# Nanobody mutants against prefoldin subunit beta

The target is prefoldin subunit beta from a Thorarchaeota archaeon.

Target sequence: MAQNIPPALEAELQKFDTMRRNHETLTTMAQALQTELTEVKGTLEELKKQPDDTVTYKAVGQVMFKVDKPTLSSDLDDRQKTLEMRLASTKKQLDSLTEKLQELQNKIQMELSKQNLRLQ

Starting nanobody, numbered sequentially along its chain: EVQLVESGGGLVQPGGSLRLSCAASGFTGSFYLMAWYRQAPGKGRELVAGILSGGETNYADSVKGRFTISRDNAKNTLYLQMNSLRPEDTAVYYCAAIVRDPRTGGLVFHWGQGTLVTVSS

This is the structural model for those sequences.
């Protein structure tokens, strides 16, 4: 047995589905940012243990370029700060989406409870 | 064609448990929502529990903590685990789904024939 649903409920369900997919995309992005941040921090910690005259290389695509240690350290410090800012911004967006998804889920539940689904 | 077939209803003593199943077939896309409704004698049909396509669940206040809705994606089957049953849970239980109608593009509410649950000493 089938019934049409109110247009408002249909819109809410479609909006919820879109926002949930956006939340999943941002979650994947946050995970990737965190992984790179962890890698950069680990590299910086190891680099600090090396002598100042250590030969270091930077990969750019498939090519390795010789870079002095102070330049590499500075570049990695800047990358760390950039990743930290992006991760914080992404987490703030995720928190906002989580709140909006909860509100929409509650609204959908209220609309479902109002459905007159008597046998027809 | 969308088909929803409920099973698992029966007679049970107060405090007992039952697990309802709903076998779903006939939809070509993701469902938007699946739910259990119930209708007690002389009353209107009421929402018991719902589950959205992402797994988010909602429950009526009267069943929170006692009932659990779940879905097995591989089997396309919706479940309702009912624990600590009470006489006021006596009703016909209906499986429901909201899916897109490929002919119109609109969302349509489907449900099955129901399964009777009787909670009595």
């Amino acid at each position: 047995m089938a019934q049409n649903i109110p247009p408002a409920l249909e819109a809410e369900l479609q909006k919820f589905d879109t926002m949930r997919r956006n939340h999943e995309t941002l979650t994947t992005m946050a995970q990737a940012l965190q992984t790179e941040l962890t890698e950069v921090k680990g590299t910086l910690e190891e680099l600090k243990k090396q002598p100042d005259d250590t030969v270091t290389y930077k990969a750019v695509g498939q090519v390795m370029f010789k870079v002095d240690k102070p330049t590499l350290s500075s570049d990695l410090d800047d990358r760390q700060k950039t990743l930290e800012m992006r991760l914080a911004s992404t987490k703030k967006q995720l928190d906002s989406l989580t709140e909006k998804l909860q509100e929409l889920q509650n609204k959908i539940q209220m609309e479902l409870s109002k459905q007159n689904l008597r046998l027809q | 064609e969308v088909q929803l077939v409920e099973s698992g209803g029966g007679l049970v003593q107060p405090g007992g448990s039952l697990r309802l199943s709903c076998a779903a077939s006939g939809f070509t896309g993701s469902f938007y929502l699946m739910a259990w409704y119930r209708q007690a004698p002389g009353k209107g049909r009421e929402l018991v529990a719902g589950i959205l396509s992402g797994g988010e669940t909602n429950y009526a206040d009267s069943v929170k903590g006692r009932f659990t809705i779940s879905r097995d994606n591989a089997k396309n089957t919706l479940y309702l685990q009912m624990n600590s049953l009470r006489p006021e849970d006596t009703a016909v239980y209906y499986c429901a789904a909201i899916v897109r109608d490929p002919r119109t593009g609109g969302l349509v509410f489907h449900w099955g024939q129901g399964t009777l649950v009787t909670v009595s000493s």

All structures here are computed models of the target with its binder, and all binding outcomes are predicted from them rather than measured.

## 1. Y59→F and G106→A

With the starting nanobody as the baseline, what do Y59→F in CDR2 and G106→A in CDR3 do?

Prediction: Predicted binding is essentially unchanged, and the baseline stays. Binder position 59 hydrogen-bonds to target Q109 through its backbone, so the bond survives removal of the tyrosine hydroxyl. Binder A106, like the glycine before it, only grazes target E10.

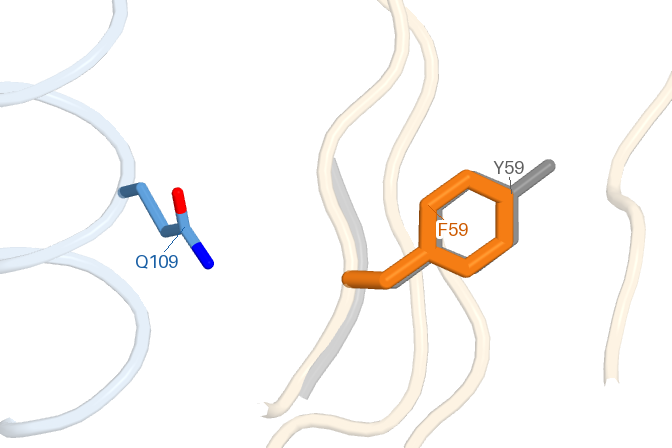
Y59→F is shown beside target Q109, with the old side chain in gray, the new one in orange and the target in blue. Here and below, any dashes link polar atoms that lie close in one sampled model; the text counts only contacts that most of the models share.

## 2. Y59→S

What if the binder loses that whole ring through Y59→S?

Prediction: The mutant is level with the baseline in predicted binding and is not kept. Serine preserves the backbone hydrogen bond to target Q109, suggesting that the ring contributes little. Elsewhere, binder W111 gains contact with target L119.

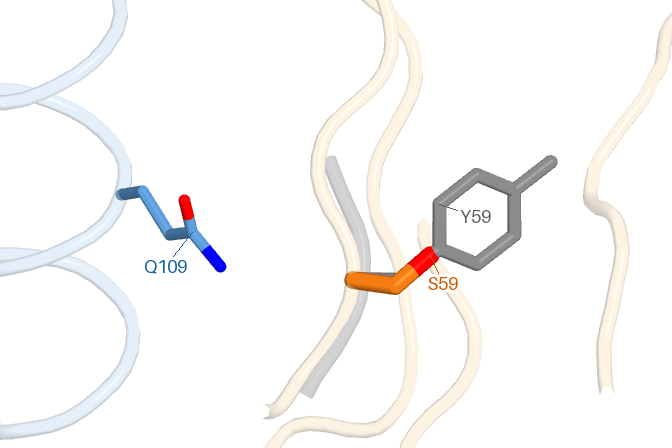
Y59→S is shown with target Q109.

## 3. L52→W and F109→D

How does the binder fare with L52→W in CDR2 and F109→D in CDR3?

Prediction: Predicted binding is far weaker, so both mutations are dropped. In the baseline, binder L52 rests against target F16 and Q105, while binder F109 lies against target Q3, I5 and L117. The mutant cannot be placed reliably on the target. A charge among nonpolar neighbors or a crowded tryptophan could be responsible, but the effects cannot be separated.

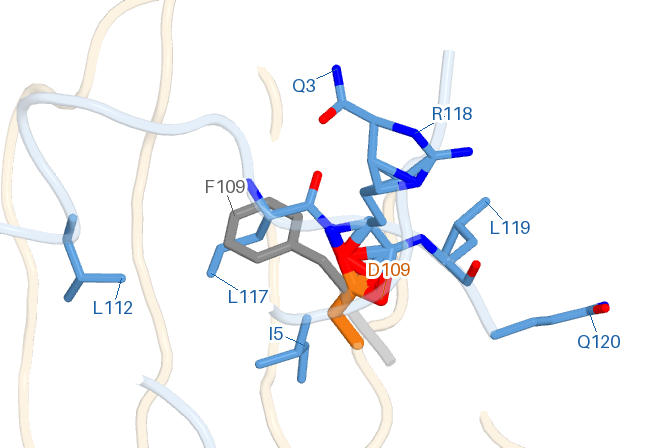
F109→D is shown with target residues including Q3, I5, L112 and L117.

## 4. Y59→F

What does Y59→F do on its own?

Prediction: It makes little difference to predicted binding, and the baseline stands. The backbone hydrogen bond to target Q109 persists, consistent with a contact that does not depend on the side chain.

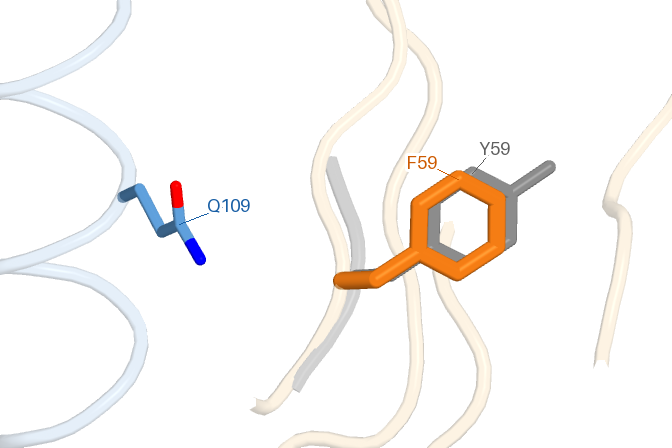
Y59→F is shown next to target Q109.

## 5. N58→S

What follows from shortening the neighboring CDR2 residue with N58→S?

Prediction: Predicted binding stays about the same, and the mutation is not carried forward. Binder N58 touches target Q105 and Q109 and hydrogen-bonds to the former, whereas serine keeps only the Q109 contact. Binder L107 also loses its backbone hydrogen bond to target E10. Neither bond appears essential here.

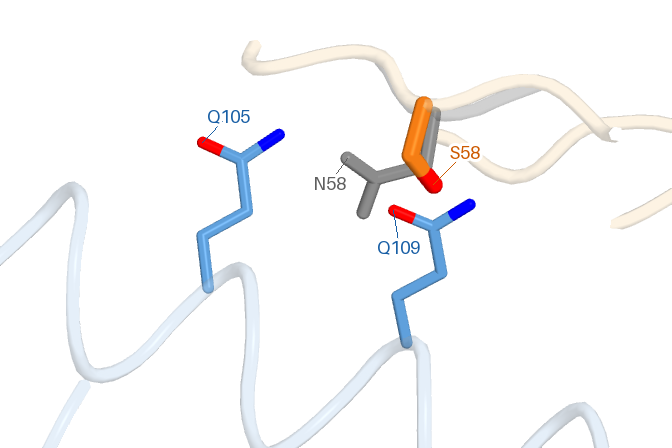
N58→S is shown with target Q105 and Q109.

## 6. G54→A

What is the effect of adding a methyl group to CDR2 with G54→A?

Prediction: Predicted binding is reduced, so glycine stays. Binder G54 only brushes target R20, and the mutant's modeled position is too uncertain to reveal new contacts. The loop may need glycine's small size or its freedom to adopt unusual backbone angles.

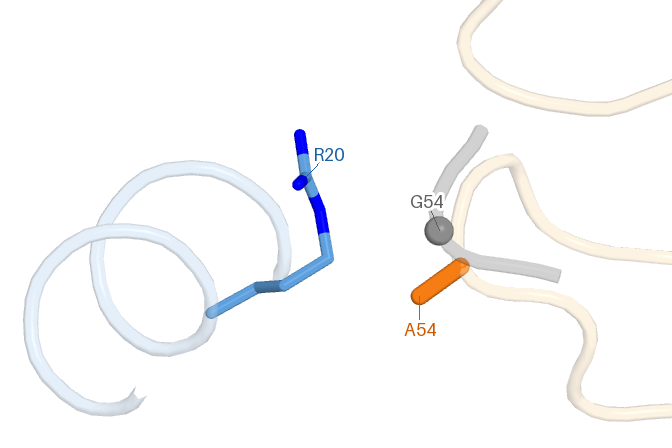
G54→A is shown near target R20.

## 7. R100→N

How does the binder respond to R100→N, which removes a positive charge from CDR3?

Prediction: This mutant has weaker predicted binding and is set aside. Binder R100 makes marginal contact with target Q14, asparagine makes no consistent target contact, and binder W111 picks up target L119. These small changes do not explain the loss.

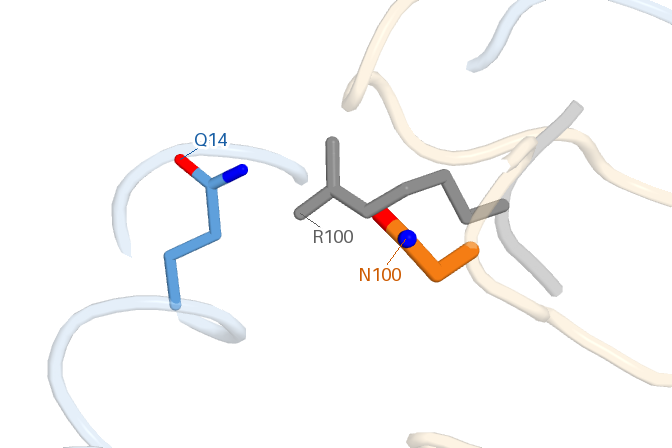
R100→N is shown with target Q14.

## 8. L52→T and V108→Y

What happens when L52→T in CDR2 accompanies V108→Y in CDR3?

Prediction: Predicted binding is sharply reduced, and neither mutation is kept. In the baseline, binder L52 meets target F16 and Q105, and binder V108 meets target A2. No dependable arrangement emerges for the mutant. Threonine may offer the target's phenylalanine too little nonpolar surface, or tyrosine may be too large for valine's place.

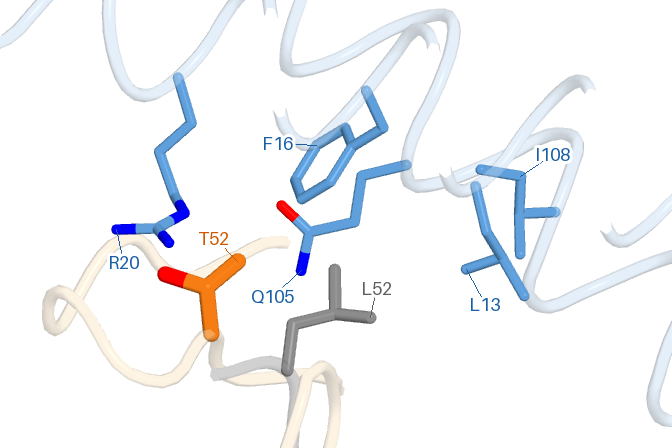
L52→T is shown among target L13, F16, R20, Q105 and I108.

## 9. E56→V

What comes of E56→V, which puts a short, branched side chain in place of a CDR2 acid?

Prediction: Predicted binding is stronger, and this mutant becomes the baseline. Binder E56 lies against target F16 and Q105, and valine retains the Q105 contact. Nearby, binder S53 gains a hydrogen bond to target D17, while in the framework W111 trades packing against target M1 for L119. A compact, uncharged residue may suit this spot because a carboxylate is costly to shield from water.

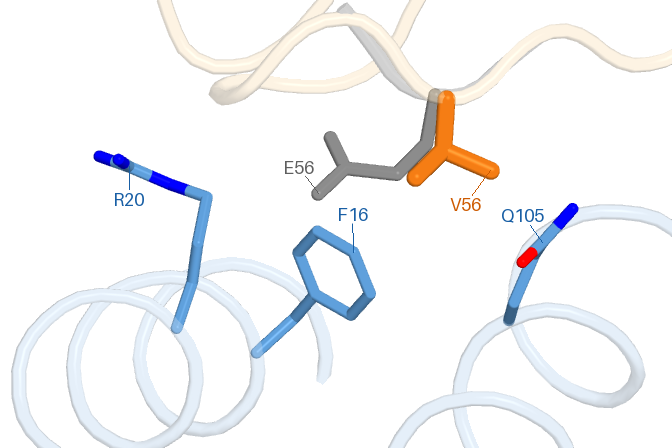
E56→V is shown with target F16, R20 and Q105.

## 10. S53→D and H110→I

How do S53→D in CDR2 and H110→I in CDR3 affect the new baseline?

Prediction: The pair leaves predicted binding much weaker and is discarded. Binder S53 hydrogen-bonds to target D17, whereas aspartate sets a negative charge beside that acid, though the backbone bond to target R20 remains. Binder Y32 also loses its contacts with target L13, Q14 and D17.

Binder I110 sits more closely against target A2 than histidine does, and binder F109 gains target L112, but these do not compensate. Charge repulsion is a plausible cause, although neither mutation is tested alone.

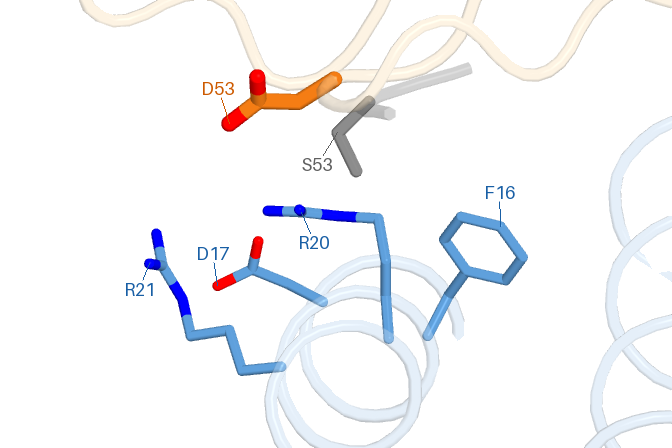
S53→D is shown with target F16, D17, R20 and R21.

## 11. S30→K and F109→M

Where do S30→K in CDR1 and F109→M in CDR3 leave the binder?

Prediction: Predicted binding is improved, and both mutations join E56→V in the baseline. Neither serine nor lysine at binder position 30 holds a lasting target contact here. Binder M109 keeps the backbone pairing with target Q3 and the contact with L117, but gives up phenylalanine's packing against Q3 and I5. Binder L52 loses touch with target Q105 and I108. The contacts do not account for the gain, and neither mutation can take sole credit.

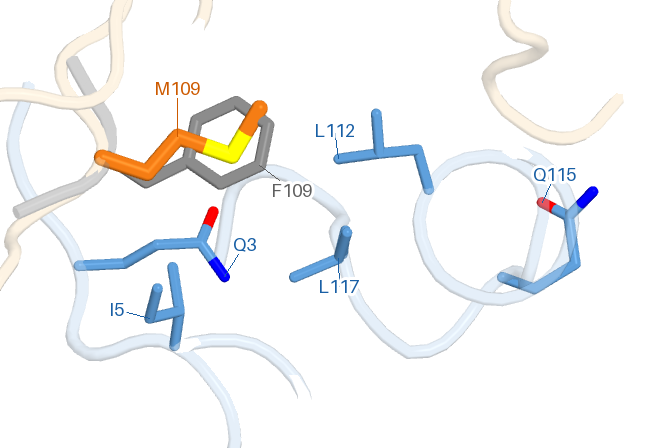
F109→M is shown with target Q3, I5, L112, Q115 and L117.

## 12. L107→W and M109→L

What do two nonpolar substitutions in CDR3, L107→W and M109→L, do together?

Prediction: They greatly reduce predicted binding, so the baseline holds. Binder L107 nestles against target I5, E10 and L13, with a backbone hydrogen bond to E10. Tryptophan instead lies farther along the target helix, on L13, Q14 and D17. Binder L109 keeps the backbone bond to target Q3 but moves from L117 to L112.

The whole binder shifts. Its Y32 leaves target L13 and Q14, gaining contact with R20 and a hydrogen bond to D17, and its L33 trades target L112 for Q105. The bulky tryptophan may force this move, though the branched leucine could contribute.

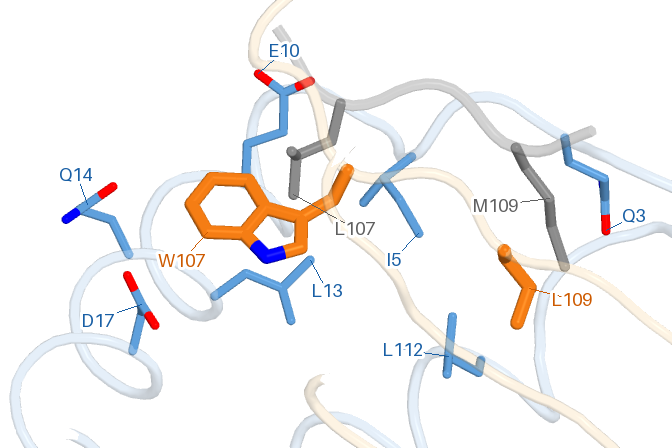
L107→W and M109→L are shown with target Q3, I5, E10, L13, Q14, D17 and L112.

## 13. L52→W and H110→T

What if L52→W in CDR2 is paired with H110→T in CDR3?

Prediction: Much weaker predicted binding results, and both are dropped. Binder L52 touches target F16, while tryptophan also reaches L13, Q105 and I108. Binder position 110 still only skims target M1 and A2. Meanwhile, binder L33 loses its packing and Y37 its hydrogen bond with target L112, and binder S53 loses its bond to target D17. The large ring may gain contacts at its neighbors' expense, although its effect is not isolated.

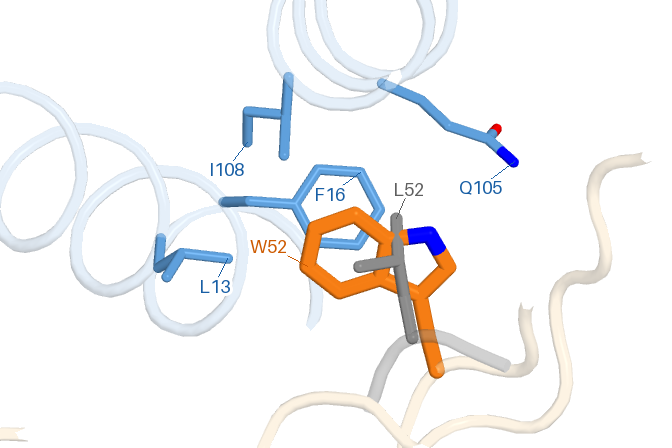
L52→W is shown with target L13, F16, Q105 and I108.

## 14. N58→I and G106→R

How does a mutant with N58→I in CDR2 and G106→R in CDR3 compare?

Prediction: Its predicted binding is stronger, so both mutations enter the baseline. Binder N58 touches only target Q109 at this stage, whereas isoleucine spans Q105 and Q109. Where binder G106 hardly reaches target E10, arginine lies against it and forms a salt bridge. Binder L52 regains target I108, while binder K30 comes near the like-charged target R21. Broader packing and charge pairing may both help, but their shares are unknown.

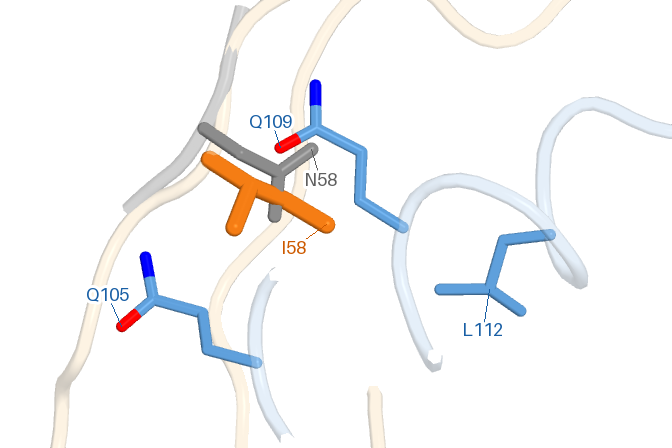
N58→I is shown with target Q105, Q109 and L112.

## 15. V56→T

What does V56→T do by exchanging a methyl group for a hydroxyl in CDR2?

Prediction: Predicted binding is about unchanged, and valine stays. Both residues contact target F16 and Q105 in this background, although binder L52 loses target I108 in the mutant. Their similar shapes suggest that being compact and uncharged matters more here than being strictly nonpolar.

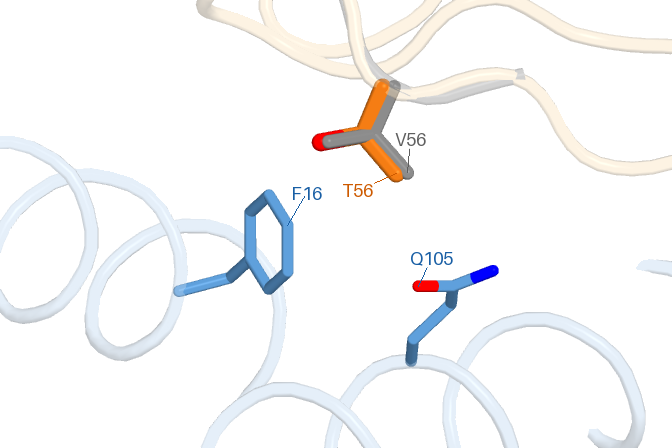
V56→T is shown with target F16 and Q105.

## What does this target want from a binder?

The best design overall carries S30→K, E56→V, N58→I, G106→R and F109→M. Its predicted binding is far stronger than the starting nanobody's, and its interface is modeled with moderate confidence.

Final sequence: EVQLVESGGGLVQPGGSLRLSCAASGFTGKFYLMAWYRQAPGKGRELVAGILSGGVTIYADSVKGRFTISRDNAKNTLYLQMNSLRPEDTAVYYCAAIVRDPRTGRLVMHWGQGTLVTVSS

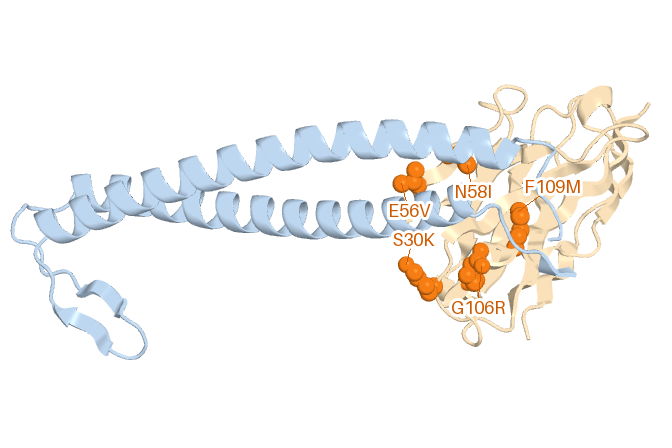
The whole final complex is shown with the target in pale blue, the binder in pale orange and the side chains that differ from the start as orange spheres.

The predictions favor a largely nonpolar surface against the target's helices. Binder Y32, I98 and L107 gather around target L13, while binder L52, V56 and I58 cover target F16, Q105, I108 and Q109. Binder L33 and Y37 hold target L112. Binder position 56 does well with valine or threonine, and position 59 accepts tyrosine, phenylalanine or serine. Binder M109 and W111 pair backbones with target Q3 and M1, with methionine favored at binder 109 when introduced together with K30.

The favored polar residues complement the target's acids: binder S53 hydrogen-bonds to D17, and binder R106 forms a salt bridge with E10. Binder K30 also pairs with target D17 in the final model, though it sits close to the positive R20 and R21.

The predictions favor keeping binder G54 and R100 despite their sparse contacts. On the less certain evidence of paired mutations, they argue against aspartate at binder positions 53 and 109, tryptophan at 52 and 107, and threonine at 52 combined with tyrosine at 108.